The starting design is a 74-residue helical minibinder, modelled against a heavy-metal-associated domain-containing protein from Bacillaceae. All structures and outcomes here are computed predictions rather than measurements, and real binding may differ.

Target sequence: MLTHKLSIQNIQEEDEKKIREALYDVWGVRDVELNTETGEATISYNEQSGSIQDFQQAIIDLGYEANKLEE

Starting binder sequence: SNLLGISERDYREAVRLAARQPRIHEVARRALGEEFARRAALLVGYSRPSPGDLEEFRRLAERYPELREAARRL

Folding the sequences together gives this model.
């Protein structure tokens, strides 16, 4: 299991459900924590199935800007 | 969460199939929720994909109207 963080720009509370659903659609996602006040998403996943690029792309496909956060 | 009244046997089978088949994961996760995705993620890499996985899921899905509708996307 790995954990990565994304910064998602300009989200509001009503956006949380669709963002969580899009991330959970990615194969191997185990857990998603989203802070709608800061736009920070923390994603735990099975590294045999997914990559941070898949999570970022899922959010971009919804129409948001999303950036990977460095360790 | 078991929003569909799915039997424990069928739920375990769907988890196993989703862990092997990304297309099944997407369809079943939307109908069965976040806990389903968590369980499937734990099993990724434990078994190989099988040629019959999609057909097995479609047969299972026929017993549950919401899964049957979702499975038409496969």
């Amino acid at each position: 299991m790995l954990t990565h963080k994304l910064s998602i720009q300009n989200i509001q509370e009503e956006d949380e459900k669709k963002i969580r659903e899009a991330l959970y659609d990615v194969w191997g996602v185990r857990d998603v924590e989203l802070n709608t006040e800061t736009g920070e998403a923390t994603i735990s996943y099975n590294e045999q199935s997914g990559s941070i690029q898949d999570f970022q792309q899922a959010i971009i496909d919804l129409g948001y800007e999303a950036n990977k956060l460095e360790e | 969460s078991n929003l569909l009244g799915i039997s424990e046997r069928d739920y375990r089978e769907a988890v196993r199939l989703a862990a092997r088949q990304p297309r099944i994961h997407e369809v079943a996760r939307r109908a069965l929720g976040e806990e389903f995705a968590r369980r499937a993620a734990l099993l990724v890499g434990y078994s190989r994909p099988s040629p019959g996985d999609l057909e097995e899921f479609r047969r299972l899905a026929e017993r549950y109207p919401e899964l049957r509708e979702a499975a038409r996307r496969l």

The binder gathers around W27, a tryptophan in a target loop. Binder P22, H25 and V44 lie against it, and the backbone of A18 hydrogen-bonds to it. Along the neighbouring target helix, binder R29 and R30 form salt bridges with D25, while binder E34 pairs with R20 and rests on Y24. Binder R38, A41 and L42 cover the target's own R30, in a strand, and the backbones of A41 and V44 hydrogen-bond to target N46.

Each step makes one mutation in the parent, meaning the best design so far, and is judged against it.

## Step 1: Q21F

Problem: How does the binder fare with Q21F, which puts an aromatic ring in the loop before helix 2?

Solution: The mutation is predicted to be severely damaging. Binder Q21 only grazes target W27, yet with phenylalanine the binder cannot be placed reliably. That light contact explains little, though the loop may lack room for a large ring.

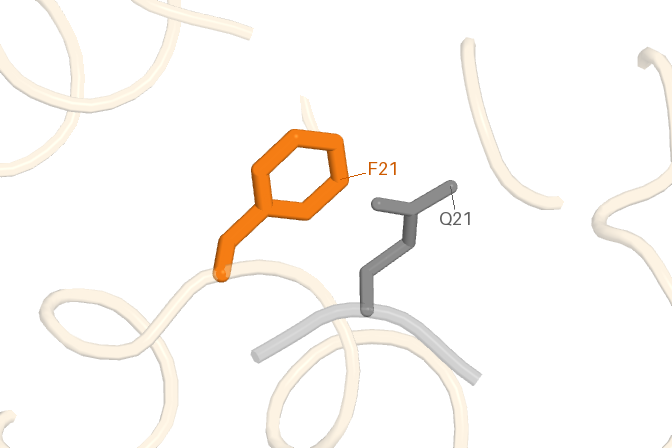
Q21F laid onto the parent's pose, with the old side chain gray and the new one orange; target residues, blue in these close-ups, are too distant to appear here. Here and below, any dashes link polar atoms that lie close in one sampled model; the text follows the consensus of the predictions, so the two can differ.

## Step 2: G45A

Problem: What follows when G45A adds a methyl group in the loop after helix 3?

Solution: This is predicted to be very damaging. Binder G45 brushes target Q48, and the alanine variant has no dependable bound arrangement. Glycine allows backbone angles that other residues resist, which this loop may need.

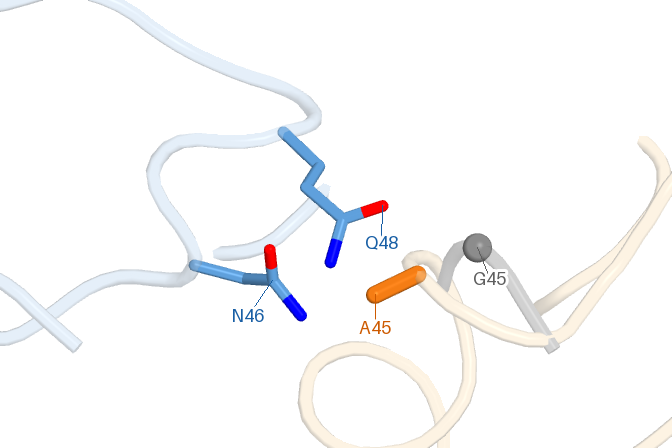
G45A on the parent's pose, with target N46 and Q48.

## Step 3: E34F

Problem: E34F trades an acid for an aromatic residue in helix 3. What is the effect?

Solution: The trade is predicted to be highly damaging. Binder E34 forms a salt bridge with target R20 and leans on Y24. Phenylalanine could in principle stack on a tyrosine, but no convincing complex emerges, suggesting that the charge pair matters.

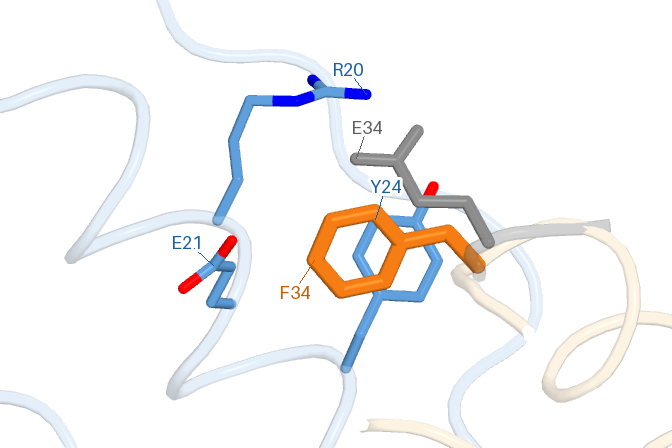
E34F overlaid on the parent, with target R20, E21 and Y24.

## Step 4: A19S

Problem: What does a hydroxyl group, added by A19S, do in helix 1?

Solution: It is predicted to be strongly damaging. Binder A19 has only a glancing contact with target W27, too little to explain why the variant's placement becomes uncertain. Serine is more polar and a poorer helix former, so the binder's fold may suffer.

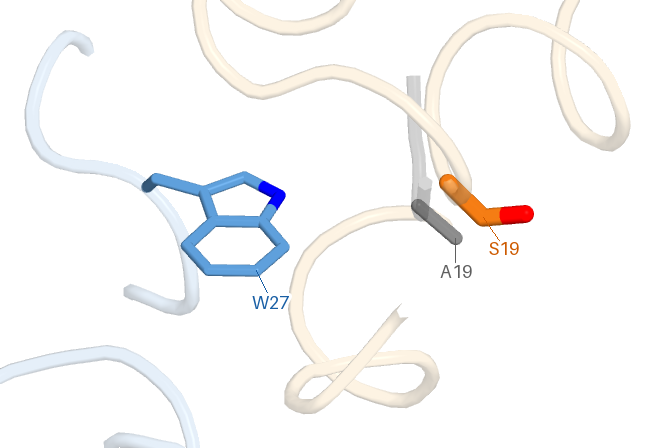
A19S on the parent's pose, beside target W27.

## Step 5: H25Y

Problem: H25Y exchanges one ring for another in helix 2. How does the variant compare?

Solution: The exchange is predicted to be severely damaging. Binder H25 sits against target W27 and hydrogen-bonds to the backbone of Y24, whereas tyrosine yields no reliable complex. Its hydroxyl lies farther out than histidine's nitrogens, probably too far to keep that bond.

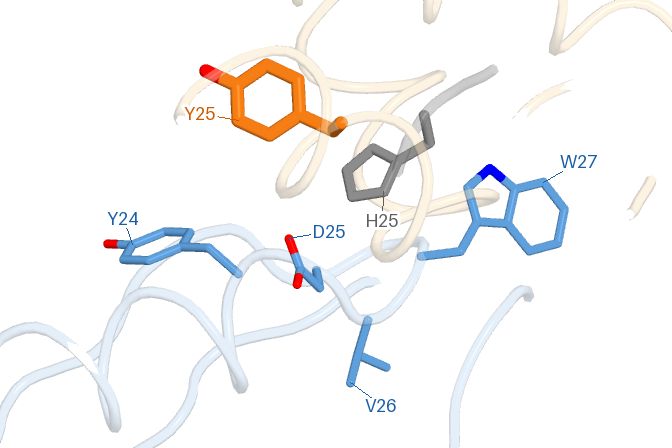
H25Y overlaid on the parent, with target Y24, D25, V26 and W27.

## Step 6: R29Y

Problem: One turn along helix 2, what comes of R29Y?

Solution: Tyrosine is predicted to be very damaging here. Binder R29 lies across target Y24 and forms a salt bridge with D25; after the mutation, no clear binding mode remains. A neutral ring presumably cannot replace the attraction to D25.

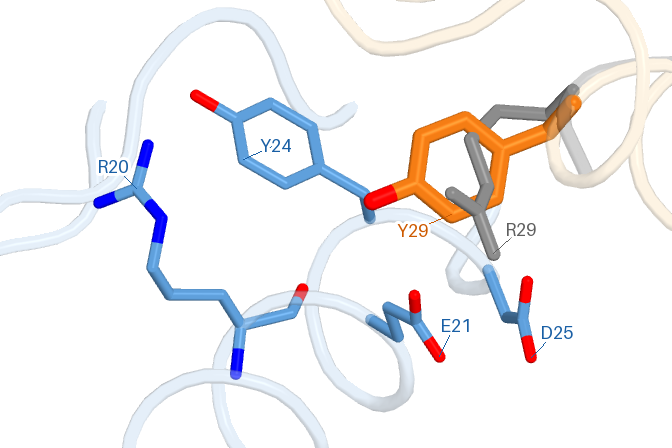
R29Y on the parent's pose, with target R20, E21, Y24 and D25.

## Step 7: R29L

Problem: How does the same position respond to the aliphatic side chain of R29L?

Solution: This too is predicted to be highly damaging, leaving the binder without a settled position. Leucine suits helices and might cover some of target Y24, but it cannot pair with D25. Hydrophobic contact alone seems insufficient.

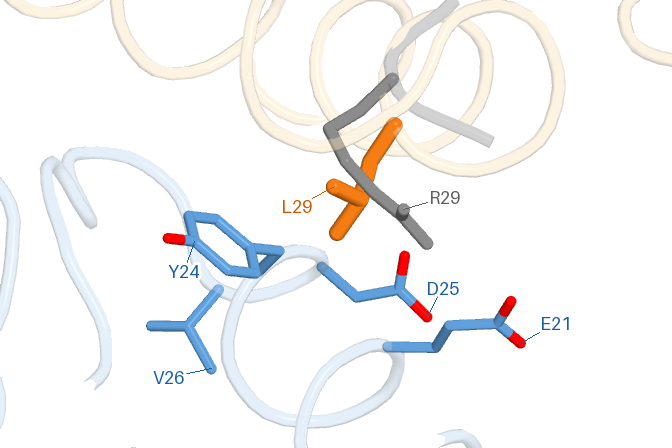
R29L overlaid on the parent, with target E21, Y24, D25 and V26.

## Step 8: H25R

Problem: What happens when H25R brings a long, positive side chain into helix 2?

Solution: The mutation is predicted to be strongly damaging, and no trustworthy complex results. Arginine can donate hydrogen bonds, but it probably cannot copy the compact fit of histidine between target W27 and the Y24 backbone.

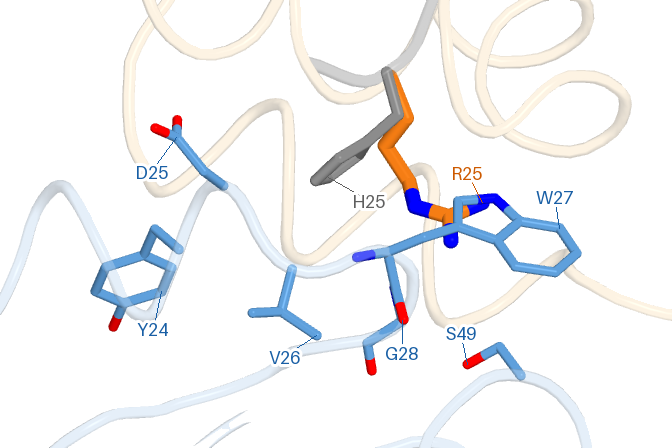
H25R on the parent's pose, with target Y24 through G28 and S49.

## Step 9: R30E

Problem: R30E reverses a charge in the binder's helix 2. What is the outcome?

Solution: The reversal is predicted to be severely damaging. Binder R30 pairs with target D25, and the glutamate variant cannot be positioned with confidence. An attraction has likely become a repulsion between acids.

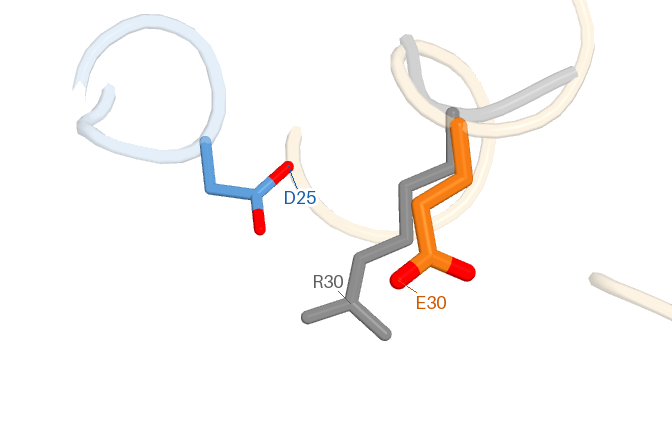
Binder R30E overlaid on the parent, with target D25.

## Step 10: E26N

Problem: How does the design fare when E26N replaces an acid in helix 2 with a neutral amide?

Solution: E26N is predicted to be very damaging. Binder E26 has no consistent contact with the target, yet asparagine leaves the bound arrangement uncertain. The contacts do not explain this; asparagine's low helix propensity is one possibility.

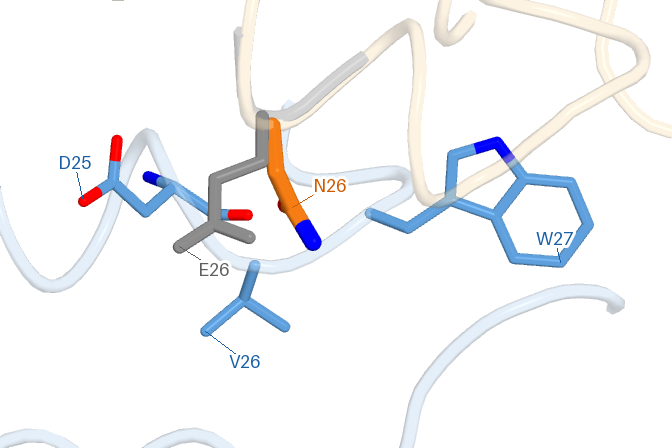
E26N on the parent's pose, with target D25, V26 and W27.

## Step 11: E26R

Problem: What results when E26R gives that position a positive charge?

Solution: The mutation is predicted to be strongly advantageous. Where glutamate made no lasting contact, binder R26 lightly touches target D25. So small a contact suggests that the gain comes from longer-range attraction to the acidic target helix. Removing the negative charge was not enough in E26N, but arginine also adds a positive one and favors helices. This variant becomes the parent.

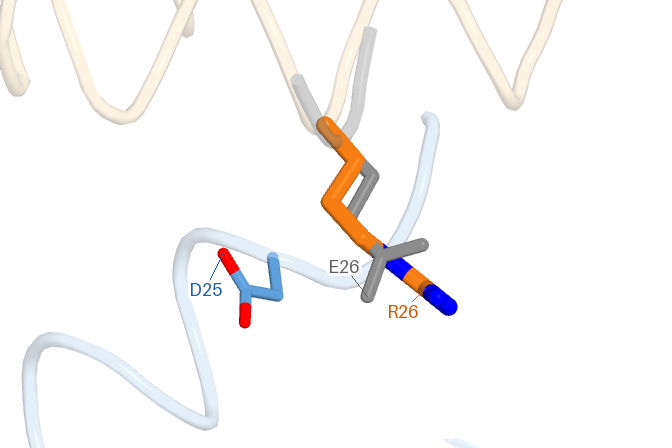
E26R, shown with target D25.

## Step 12: Q21N

Problem: With E26R in place, what is the effect of Q21N, which shortens a loop side chain by one carbon?

Solution: It is predicted to be advantageous. Both glutamine and asparagine merely skim target W27, so the contacts offer no explanation. A small amide may suit the loop's shape, which would also fit the poor result with bulky phenylalanine. E26R+Q21N is carried forward as the parent.

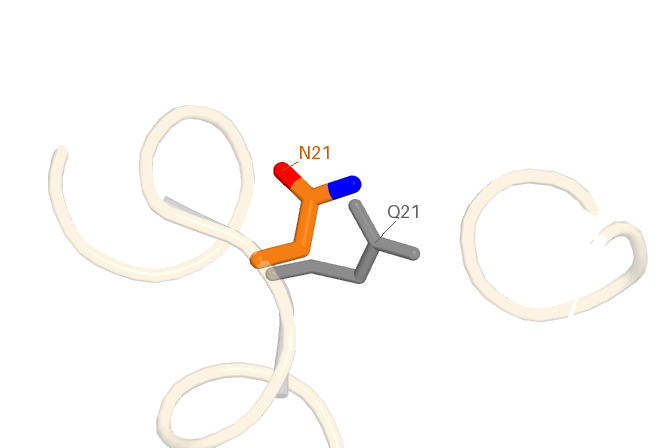
Q21N, with no target residue near enough to be drawn.

## Step 13: R30H

Problem: How does R30H, in the binder's helix 2, compare with this parent?

Solution: Histidine is predicted to be damaging. The salt bridge from binder R30 to target D25 gives way to a faint contact with E21, and binder A37 loses its packing against target Y24. Binder R26 now pairs with D25, and R38 gains a hydrogen bond to the backbone of target R30. These gains apparently fall short of compensating for a shorter, mostly neutral side chain.

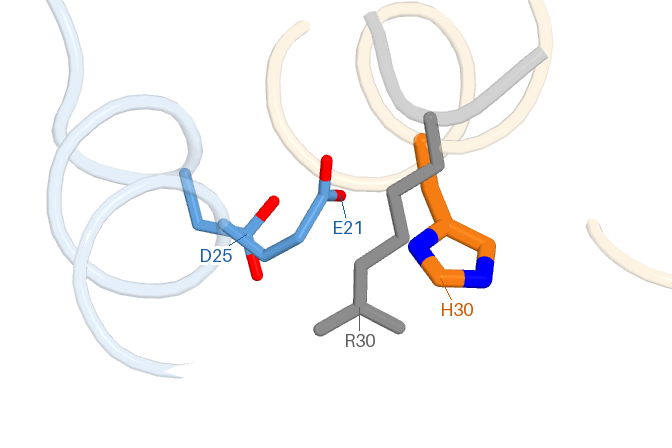
Binder R30H, shown with target E21 and D25.

## Step 14: A19I

Problem: What does the larger, hydrophobic side chain of A19I do in helix 1?

Solution: It is predicted to be highly damaging. Alanine just reaches target W27, while the isoleucine variant finds no reliable placement. Since polar serine also fared badly, the position may need alanine's small size and strong helix preference.

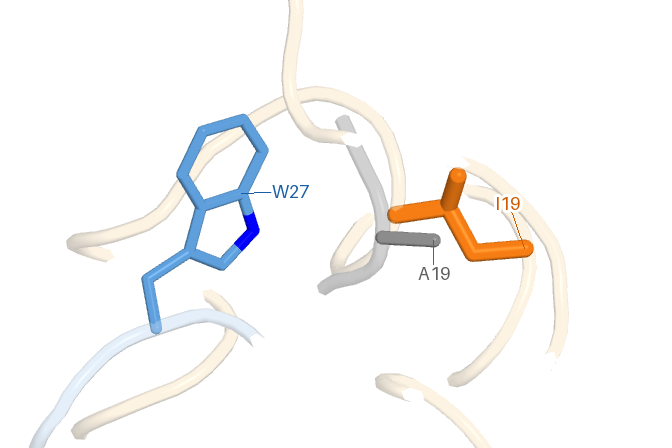
A19I overlaid on the parent, beside target W27.

## Step 15: V44M

Problem: V44M puts a longer, unbranched side chain in the loop after helix 3. What follows?

Solution: The mutation is predicted to be strongly damaging. Binder V44 nestles among target W27, N46, Q48 and S49. Methionine keeps W27 and N46, including the backbone hydrogen bond, and reaches G28, but loses Q48 and S49. Elsewhere, binder H25 loses its packing against target D25 and its bond to the V26 backbone, and binder R29 its bond to the target's E21 backbone. A poorer local fit may shift the whole binder.

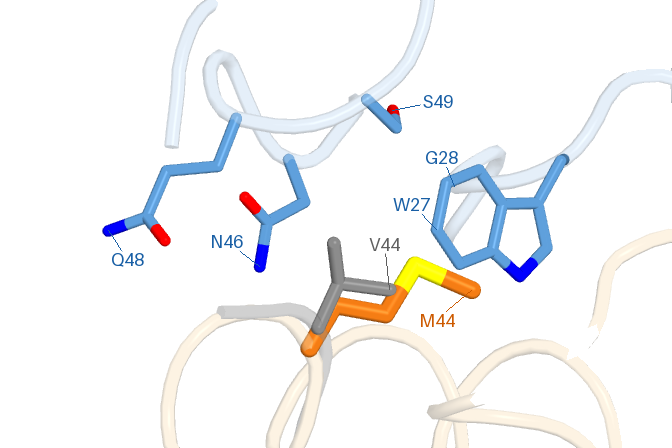
V44M, shown with target W27, G28, N46, Q48 and S49.

## Step 16: H25N

Problem: What happens when H25N swaps a ring in helix 2 for a small amide?

Solution: The swap is predicted to be severely damaging. In this parent, binder H25 hydrogen-bonds to the backbones of target Y24 and V26 and rests against D25 and W27. Asparagine gives no well-defined complex. Together with tyrosine and arginine, it suggests that the site needs histidine's particular combination of shape and hydrogen bonding.

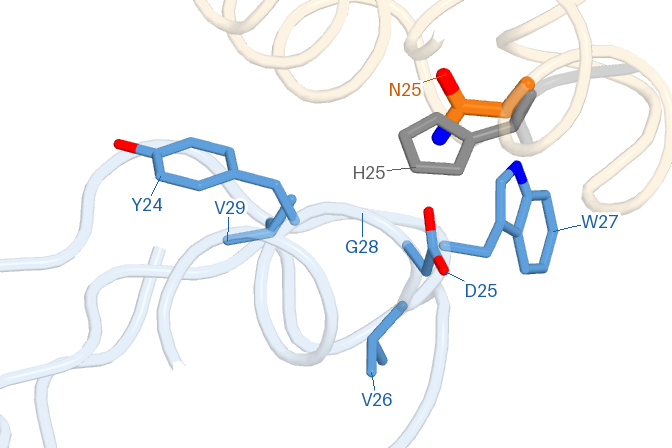
H25N on the parent's pose, with target Y24 through V29.

## Step 17: R29S

Problem: How does the binder fare with the short, polar side chain of R29S in helix 2?

Solution: Serine is predicted to be very damaging. The parent's R29 forms salt bridges with target E21 and D25, hydrogen-bonds to the backbones of E21 and Y24, and lies along Y24. Serine keeps only a slight touch on Y24. New packing of binder R30 against target D25, and of binder L42 against target R30, does not offset this. As with tyrosine and leucine, the missing charge and reach are the likely cause.

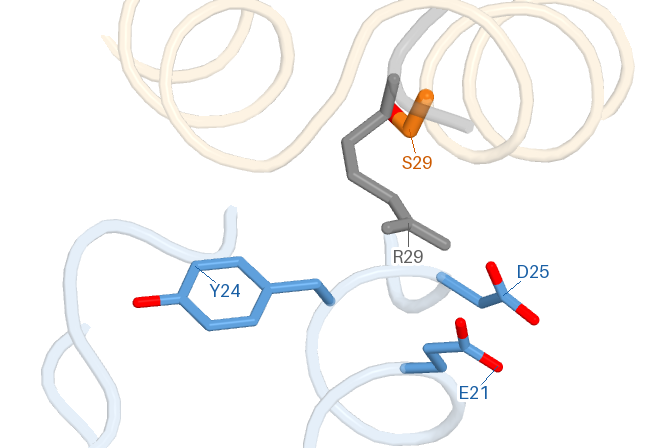
R29S, shown with target E21, Y24 and D25.

## Step 18: R30E

Problem: What does R30E do in helix 2 now that the parent carries E26R+Q21N?

Solution: It is again predicted to be highly damaging. The arginine that pairs with target D25 is gone, and the binder has no dependable placement. Nearby binder R26 evidently cannot make up for an acid facing D25.

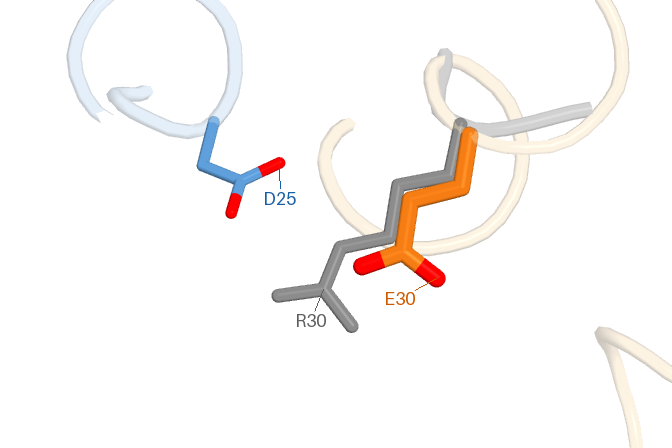
Binder R30E laid onto the parent's pose, with target D25.

## The best design and what the target wants

The best design in the series is E26R+Q21N. It ranks far above the start, and its interface is predicted with confidence.

Final binder sequence: SNLLGISERDYREAVRLAARNPRIHRVARRALGEEFARRAALLVGYSRPSPGDLEEFRRLAERYPELREAARRL

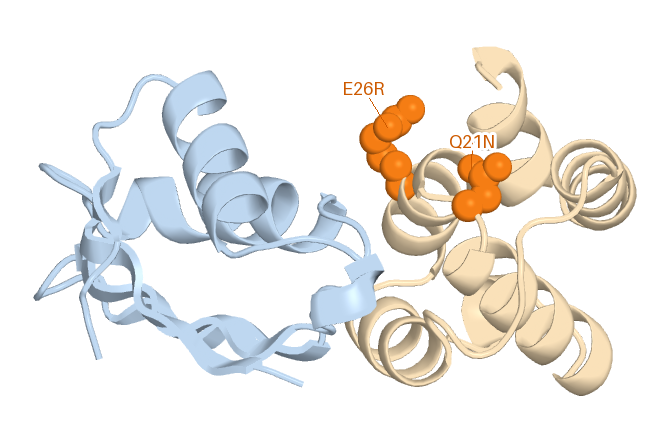
The whole final complex, with the target pale blue, the binder pale orange and the changed side chains, N21 and R26, as orange spheres.

The predictions favor positive charge on binder helix 2, facing target E21 and D25. Arginines at binder positions 29 and 30 supply the salt bridges, and another at 26 appears to reinforce the attraction. Neutral replacements fare poorly at these positions, as does an acid at 30. At binder position 34 the preferred charge is negative, with glutamate meeting target R20 while resting on Y24.

Around target W27 and N46, the predictions favor a close fit of compact residues. Histidine at binder position 25 combines ring packing with hydrogen bonds to the target backbone, and valine at 44 fits against W27, N46, Q48 and S49. Binder P22 and the backbone bonds from A18 and A41 complete this region, although no step tests them.

At the edges, the predictions favor alanine at binder position 19, asparagine at 21 and glycine at 45. These residues scarcely meet the target, yet added bulk at any of them is predicted to be costly and is best avoided.